The target is FlgN, a bacterial flagellar protein that acts as a chaperone in the export of flagellar components.

Target sequence: MMTAVEHQLCDQMQLCNEHYRTMLQFMENLYHDLPRLSPLAVRESMRTLDQMQAQAKQYDQQLRALVQQTGLEALPDDLLAVRTRLLEDVAKTNNLLVDLLEGKIVMIESELRRNRKGQSAMSGYRQTTAGRGKLVRVNF

The binder is a minibinder of 64 residues.

Starting sequence: MTLKEFYKTEEGKKLKKRLKKLKKKAKKKKNKDGYFLFFFVIESMIADGSPKAEEFIEEYEKKL

Co-folded model of the target and the binder:
């Protein structure tokens, strides 16, 4: 028969595990899609991952508060094994993603340099005509 | 045992120094923010008492 706090501990662990599954799926999709993502899509994906990490931290803090009351031994072995596997998979996937992201950042930076070179040429062309149209109107 | 209590032990102090060194190296990378998830996961493993934490720390010591 489980106590009320042991029931809360199991519920909190399931919440953590569900969130880590969601994070892992997002990270795996990101790893697969990253070569084809625009710079904006990369930034949005990294922002989403950062938000997921913040939520994971919040769930883990709540879990730690319950573990402090019960001890780690109160955790069901099956839920802890799932958590261990998910944390391992997140670490492995993050390792791969970091490497791929390093290369993507280099490509984005190279593309932006070429765009600035092209924009500078276009901007210089437009700037030679801008001074003629500048009139000051004074209304009283 | 909390993570804070573990870091006060001799084993924990040594591990914290290793993590601090890795965080410093990661700060020099172009995608430095991508390494923060790794450190969160590793500290979660340590708090859980998982033996796998050492394996991933060693892997990142070779990588960085």
């Amino acid at each position: 028969m489980m106590t009320a706090v042991e029931h809360q501990l199991c519920d909190q662990m399931q919440l953590c595990n569900e969130h880590y599954r969601t994070m892992l799926q997002f990270m795996e999709n990101l790893y697969h899609d990253l070569p084809r993502l625009s710079p904006l899509a990369v930034r949005e994906s990294m922002r989403t991952l950062d938000q997921m990490q913040a939520q994971a931290k919040q769930y883990d803090q709540q879990l730690r508060a319950l573990v402090q009351q019960t001890g780690l031994e109160a955790l069901p072995d099956d839920l802890l094994a799932v958590r261990t596997r998910l944390l391992e998979d997140v670490a492995k996937t993050n390792n791969l993603l970091v490497d791929l992201l390093e290369g993507k950042i280099v490509m984005i930076e190279s593309e932006l340099r070429r765009n600035r070179k092209g924009q500078s040429a276009m901007s210089g062309y437009r700037q030679t005509t801008a001074g003629r149209g500048k009139l000051v109107r004074v209304n009283f | 045992m909390t993570l804070k209590e573990f870091y006060k032990t001799e084993e924990g102090k040594k591990l914290k120094k290793r993590l601090k060194k890795l965080k410093k190296k990661a700060k020099k990378k172009k995608n430095k923010d991508g390494y923060f998830l790794f450190f969160f996961v590793i500290e979660s493993m340590i708090a859980d008492g998982s033996p796998k934490a050492e394996e991933f720390i060693e892997e990142y010591e070779k990588k960085l």

The site lies across the target's helices. It combines nonpolar residues such as Met23, Met27, Leu87, Val90 and Val98 with polar and charged ones, including Asp60, Arg64, Arg83, Asn94 and Glu102. The binder meets it mainly through its third and fourth helices and the loop leading into the third. All structures and binding outcomes here come from computation, and none has been measured. Each variant is compared with the working design, the best found up to that point.

## Variant 1: Ala47→Leu

Ala47, on the binder's third helix, rests against the target's Arg64. With leucine there, the predicted stability of the complex is essentially unchanged. Leu47 keeps the contact and makes a backbone hydrogen bond to Arg64, but a backbone bond needs no particular side chain, and the added bulk finds no new partner. The starting sequence remains the working design.

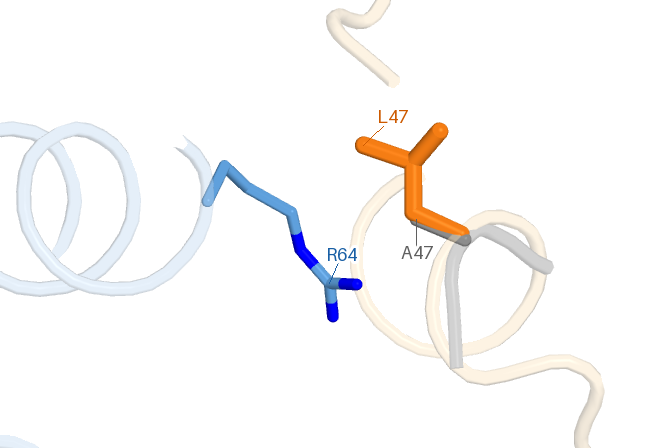
Ala47→Leu beside the target's Arg64, with the old side chain in gray, the new one in orange and target residues in blue. These views use one predicted model apiece and draw its polar contacts as dashes; the description keeps to bonds found in a majority of the models.

## Variant 2: Asn31→Glu

The binder's loop residue Asn31 donates a hydrogen bond to the backbone of the target's Val98 and lies against Leu101 and Glu102. The substitution is predicted to destabilize the complex. Glu31 holds no lasting contact, and neighboring Lys30 loses its salt bridge to the target's Glu109. Glutamate cannot donate the bond that asparagine does, and its charge is probably unwelcome near Glu102. Asn31 stays.

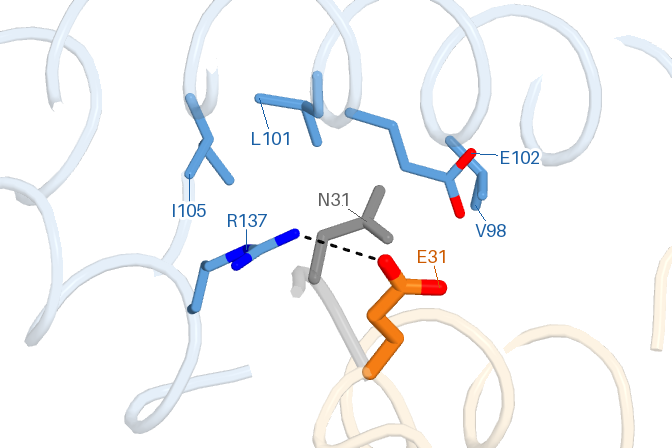
Asn31→Glu, with the target's Val98, Leu101, Glu102 and Ile105.

## Variant 3: Tyr60→Leu

Tyr60, on the binder's fourth helix, leans on the target's Asn95. Leucine here is predicted to stabilize the complex. Leu60 itself has no persistent contact with the target, but the binder's Phe38 now meets Asn94, Asn95 and Val98. Removing the bulky tyrosine may let this other ring settle onto the surface, an example of a substitution acting through a neighbor. Leu60 enters the working design.

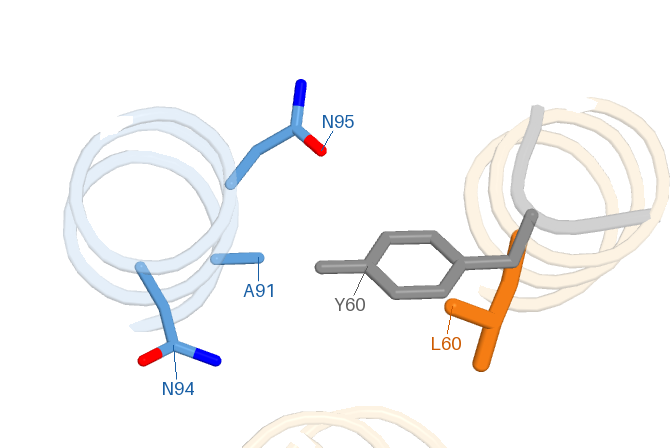
Tyr60→Leu near the target's Ala91, Asn94 and Asn95.

## Variant 4: Phe56→Ile

One turn back along the same helix, Phe56 spreads over the target's Glu88, Ala91 and Lys92. This variant is predicted to stabilize the complex further. Ile56 touches only Ala91, while the binder's Lys52 gains a salt bridge to Glu88. A compact side chain plausibly suits the small nonpolar spot at Ala91 and leaves Glu88 free for a charged partner. The working design now carries Tyr60→Leu + Phe56→Ile.

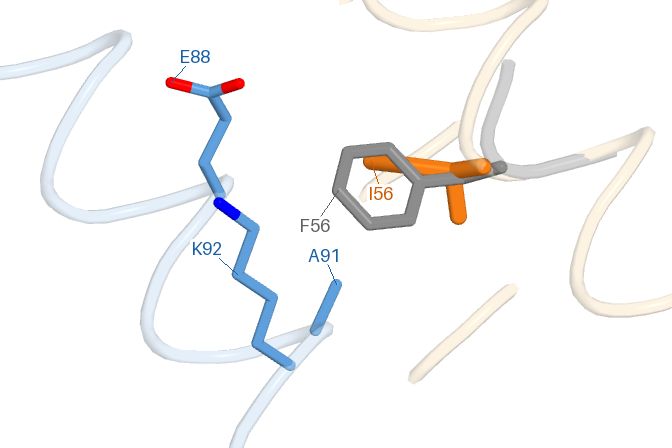
Phe56→Ile, with the target's Glu88, Ala91 and Lys92.

## Variant 5: Ser44→Gln

Ser44, on the binder's third helix, forms a hydrogen bond with the target's Asp60. Glutamine leaves the predicted stability about where it was. The longer side chain lies against Asp60 without bonding to it, so either the bond contributes little or the new contact compensates. Serine is retained.

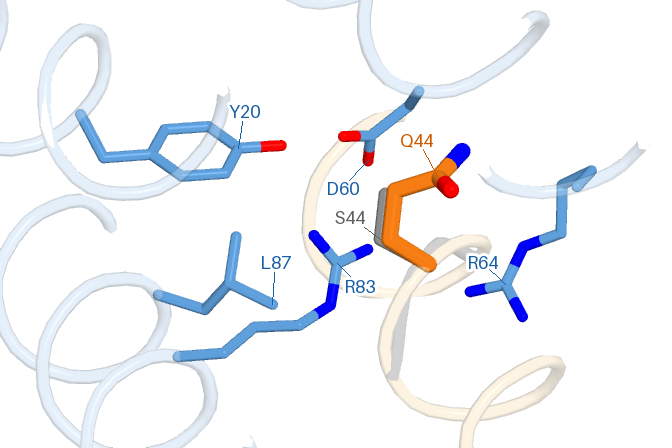
Ser44→Gln among the target's Asp60, Arg64, Arg83 and Leu87.

## Variant 6: Ala47→Arg

In the working design, Ala47 touches the target's Arg64 and bonds to it through the backbone. Arginine is predicted neither to stabilize nor to destabilize the complex appreciably. Arg47 keeps the contact but not the bond. Since leucine is also tolerated, this position seems to care little about size or charge, and alanine stays.

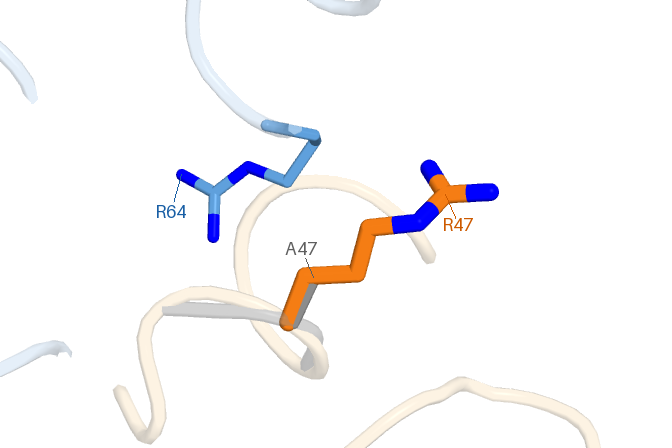
Ala47→Arg next to the target's Arg64.

## Variant 7: Gly34→Asn

Gly34, early in the binder's third helix, makes a backbone hydrogen bond to the target's Asn94. The prediction for asparagine shows no real change. Asn34 preserves that bond, adds another through its side chain and reaches Val98 and Leu101. Elsewhere, the binder's Lys30 and Lys63 give up some contacts, which may cancel the gain. The substitution is not carried forward.

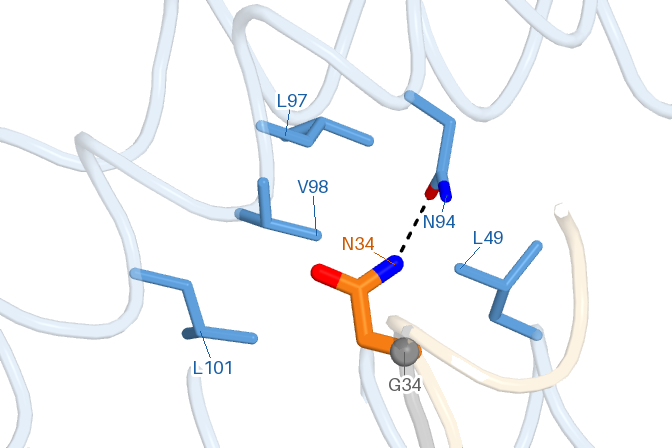
Gly34→Asn, with the target's Asn94, Val98 and Leu101.

## Variant 8: Leu37→His

Leu37, on the binder's third helix, nestles among the target's Met23, Met27, Gln53, Val90 and Asn94. Histidine is predicted to destabilize the complex severely. His37 sits against Leu49 and Gln53 and hydrogen-bonds to Asp50, leaving both methionines and Val90 behind. A polar bond is probably poor compensation for uncovering this hydrophobic pocket. Leucine is kept.

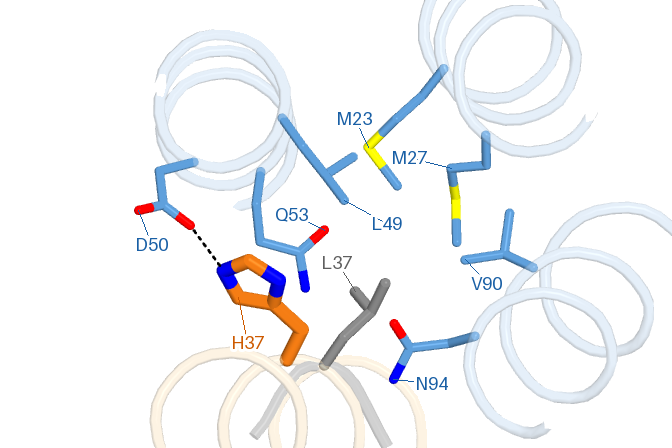
Leu37→His, with the target's Met23, Met27, Leu49, Asp50, Gln53 and Val90.

## Variant 9: Asp48→Asn

At the far end of that helix, Asp48 forms salt bridges with the target's Arg64 and Arg83 and touches Leu80. Asparagine is predicted to destabilize the complex by a wide margin. Both bridges vanish, and Asn48 only grazes the surface around Arg83. Because the two side chains have nearly the same shape, the lost negative charge is the likely cause. Asp48 remains.

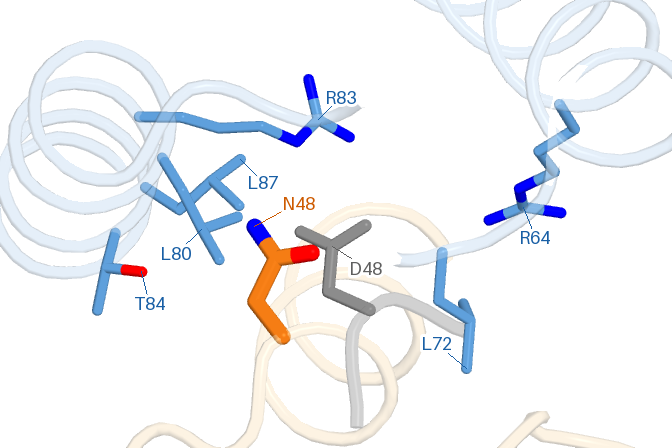
Asp48→Asn near the target's Arg64, Leu80, Arg83 and Thr84.

## Variant 10: Phe40→Met

Phe40, midway along the binder's third helix, covers the target's Tyr20, Ala56, Lys57 and Asp60. With methionine, the modelled complex is about as stable as before. Met40 reaches much the same patch, exchanging Asp60 for Gln53, which suggests that a flexible nonpolar chain can stand in for the ring. The working design keeps phenylalanine.

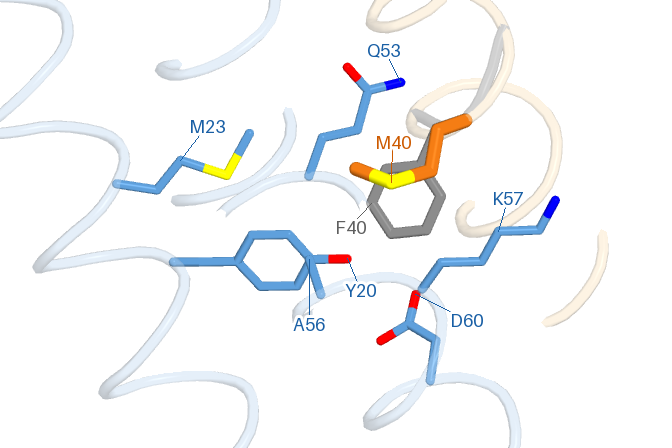
Phe40→Met against the target's Tyr20, Gln53, Ala56, Lys57 and Asp60.

## Variant 11: Ser50→Thr

Ser50, in the loop between the binder's third and fourth helices, just brushes the target's Thr84. Threonine makes no meaningful difference to predicted stability. Its contact is equally faint, so the extra methyl group apparently has little to engage. It is not adopted.

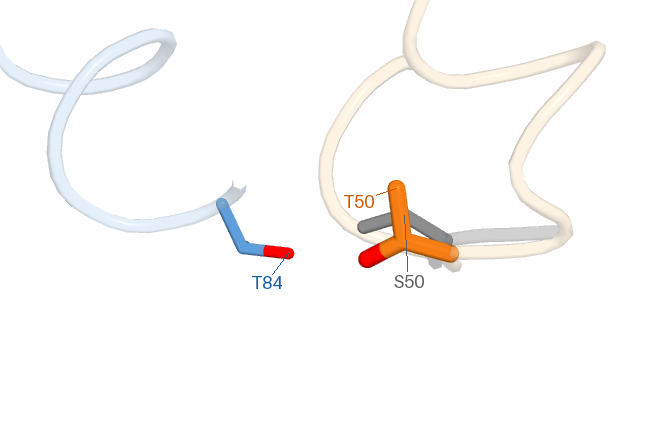
Ser50→Thr beside the target's Thr84.

## Variant 12: Phe40→Tyr

This substitution adds a hydroxyl to the binder ring that lies over the target's Tyr20, Ala56, Lys57 and Asp60. The predicted effect is neutral. Tyr40 stays against Lys57 and hydrogen-bonds to Asp60, but it leaves Tyr20 and Ala56, and the binder's Ser44 loses its own bond to Asp60. One interaction seems simply to replace another, and Phe40 stays.

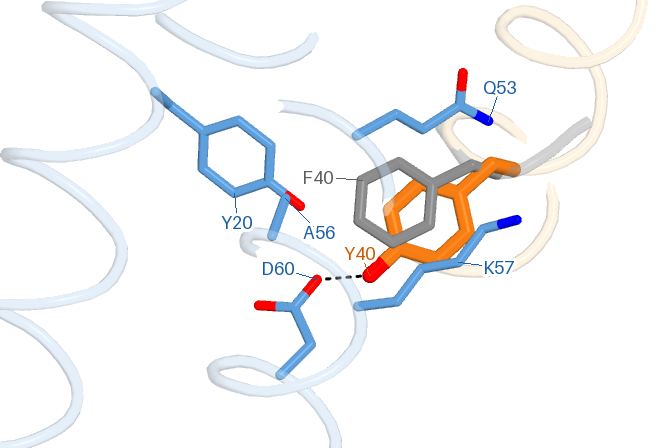
Phe40→Tyr, with the target's Tyr20, Ala56, Lys57 and Asp60.

## Variant 13: Leu37→Val

Valine is a shorter nonpolar replacement for the binder leucine that contacts the target's Met23, Met27, Gln53, Val90 and Asn94. It is predicted to destabilize the complex sharply. Val37 only skims Asn94 and Val98, and the binder settles in a different position, with its Phe38 now against the methionines. Taken with the histidine result, this suggests that the pocket needs both nonpolar character and leucine's reach. Leu37 is retained.

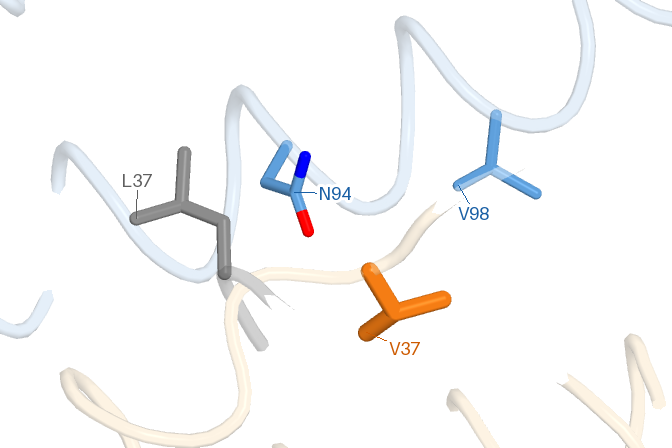
Leu37→Val near the target's Asn94 and Val98, with the previous binder superimposed on the new pose.

## Variant 14: Lys29→Arg

The binder's loop residue Lys29 has only a glancing contact with the target's Glu102. Arginine leaves the complex, as predicted, roughly equal in stability. Arg29 forms a salt bridge to Glu102 while the binder's Lys30 loses contact with the same residue. The loop may just be swapping partners, and salt bridges exposed to water often add little. Lysine stays.

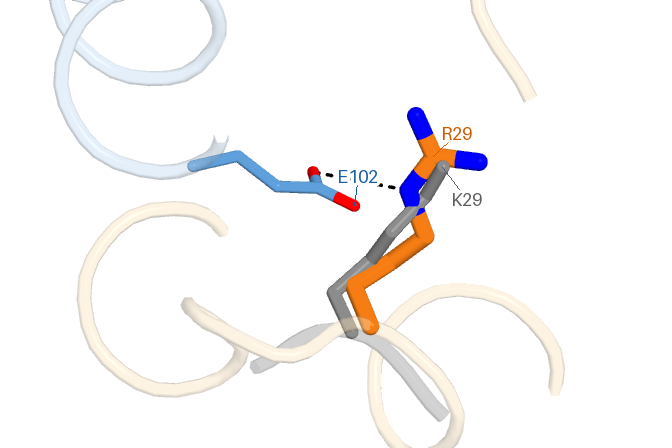
Lys29→Arg beside the target's Glu102.

## Variant 15: Tyr35→Leu

Tyr35, on the binder's third helix, rests on the target's Val98. A large destabilization is predicted for leucine. Leu35 still touches Val98, although the binder's Lys30 slips away from Glu102 and Val106. Those same losses occur harmlessly with Gly34→Asn, so the contacts do not explain the result. The ring may help brace this end of the binder, and it is kept.

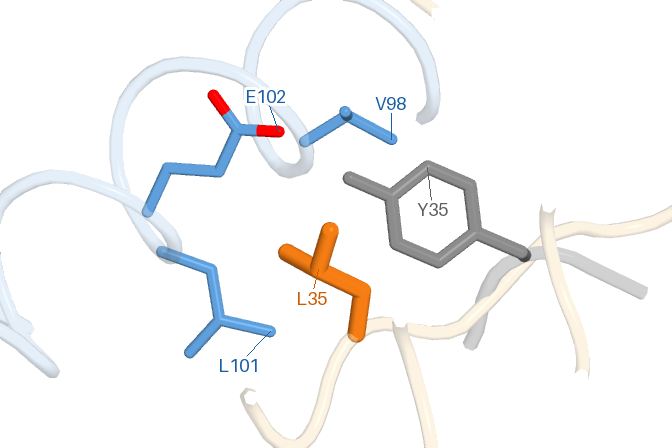
Tyr35→Leu with the target's Val98, Leu101 and Glu102, the previous binder overlaid on the new pose.

## Variant 16: Val41→Tyr

Val41, in the middle of the binder's third helix, sits against the target's Leu87. Tyrosine is predicted to destabilize the complex strongly. Tyr41 touches Met23, Val90, Ala91 and Asn94 and hydrogen-bonds to Gln53, but the binder's Leu37 loses Met23. The large ring probably crowds the pocket that leucine fills, so a longer set of contacts need not mean a better fit. Valine remains.

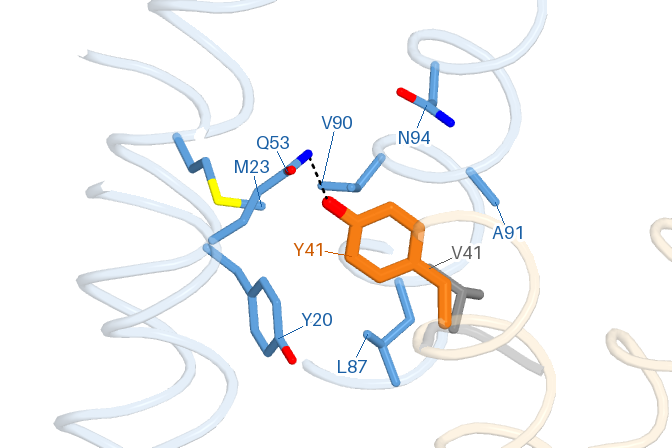
Val41→Tyr among the target's Met23, Gln53, Leu87, Val90, Ala91 and Asn94.

## Variant 17: Thr2→His

Thr2, near the binder's amino terminus, lightly touches the target's Gln68. Predicted stability hardly moves with histidine. His2 makes fuller contact with Gln68, but this spot is at the rim of the interface and probably buries little surface. The working design is unchanged.

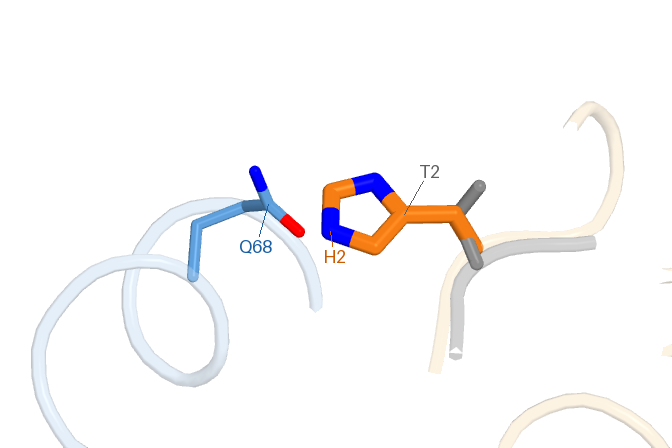
Thr2→His next to the target's Gln68.

## Variant 18: Lys29→Tyr

Here an aromatic ring replaces the binder lysine that grazes the target's Glu102. The variant is predicted to destabilize the complex greatly. Tyr29 lies against Glu102, the binder moves on the target, and its Lys30 loses Glu102, Ile105 and Val106. Since arginine is tolerated, a flexible, positive side chain may be what keeps this loop seated beside an acidic surface. Lys29 is kept.

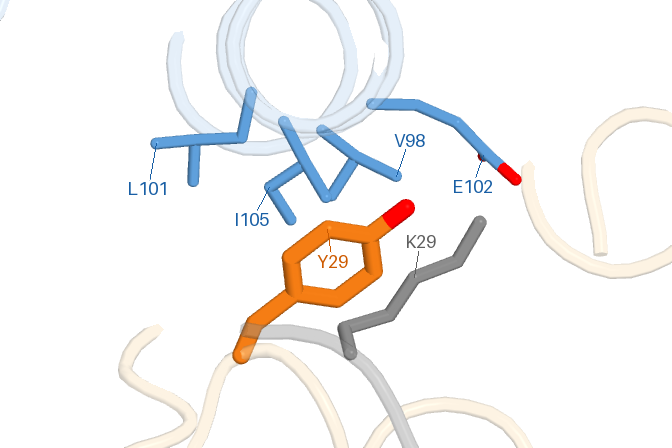
Lys29→Tyr with the target's Val98, Leu101, Glu102 and Ile105, the previous binder superimposed on the new pose.

## Variant 19: Ser50→Gln

Glutamine lengthens the binder's loop residue Ser50, which scarcely reaches the target's Thr84. The complex is predicted to be about equally stable. Gln50 lies against Thr84 and hydrogen-bonds to it, but an exposed bond competes with water and likely yields little. As with threonine, the substitution is left out.

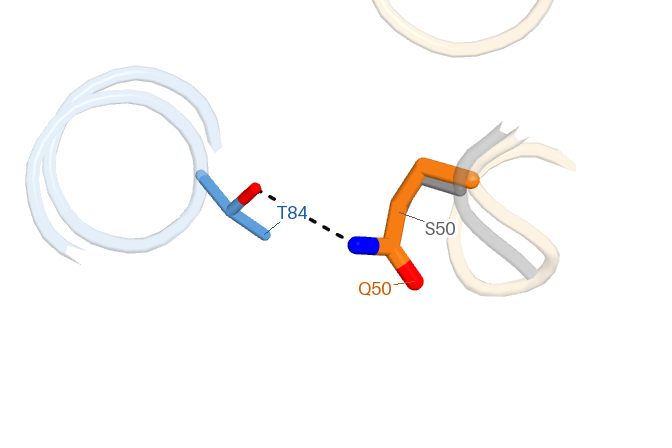
Ser50→Gln beside the target's Thr84.

## The resulting design

The best design overall is that of variant 4, carrying Tyr60→Leu + Phe56→Ile. Its complex is predicted to be far more stable than the starting one, and the interface is modelled with confidence.

Final sequence: MTLKEFYKTEEGKKLKKRLKKLKKKAKKKKNKDGYFLFFFVIESMIADGSPKAEEIIEELEKKL

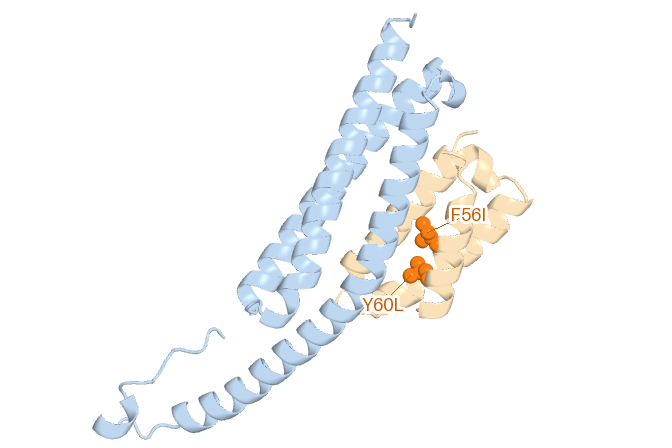
The whole final complex, with the target in pale blue, the binder in pale orange and the side chains that differ from the start as orange spheres.

## What this target wants

The predictions favor a binder anchored by its third helix. Leucine at 37 fills the pocket formed by the target's Met23, Met27 and Val90, while a small nonpolar residue at 41 meets Leu87 without crowding it. A negative charge at 48 pairs with the target's Arg64 and Arg83, and tyrosine is preferred to leucine at 35, over Val98. Position 40 accepts phenylalanine, methionine or tyrosine.

On the binder's fourth helix, aliphatic residues at 56 and 60 are favored over the original aromatics, apparently because they let its Phe38 and Lys52 engage the target. The loop before the third helix faces the target's Glu102 and Glu109, and does best in these models with lysine or arginine at 29 and with Lys30 well seated.

The predictions argue against a polar or shorter residue at binder position 37, a bulky ring at 41, loss of charge at 48, tyrosine at 29 and glutamate at 31. Positions 2, 34, 44, 47 and 50 tolerate the substitutions tried, but added contacts there bring no predicted gain.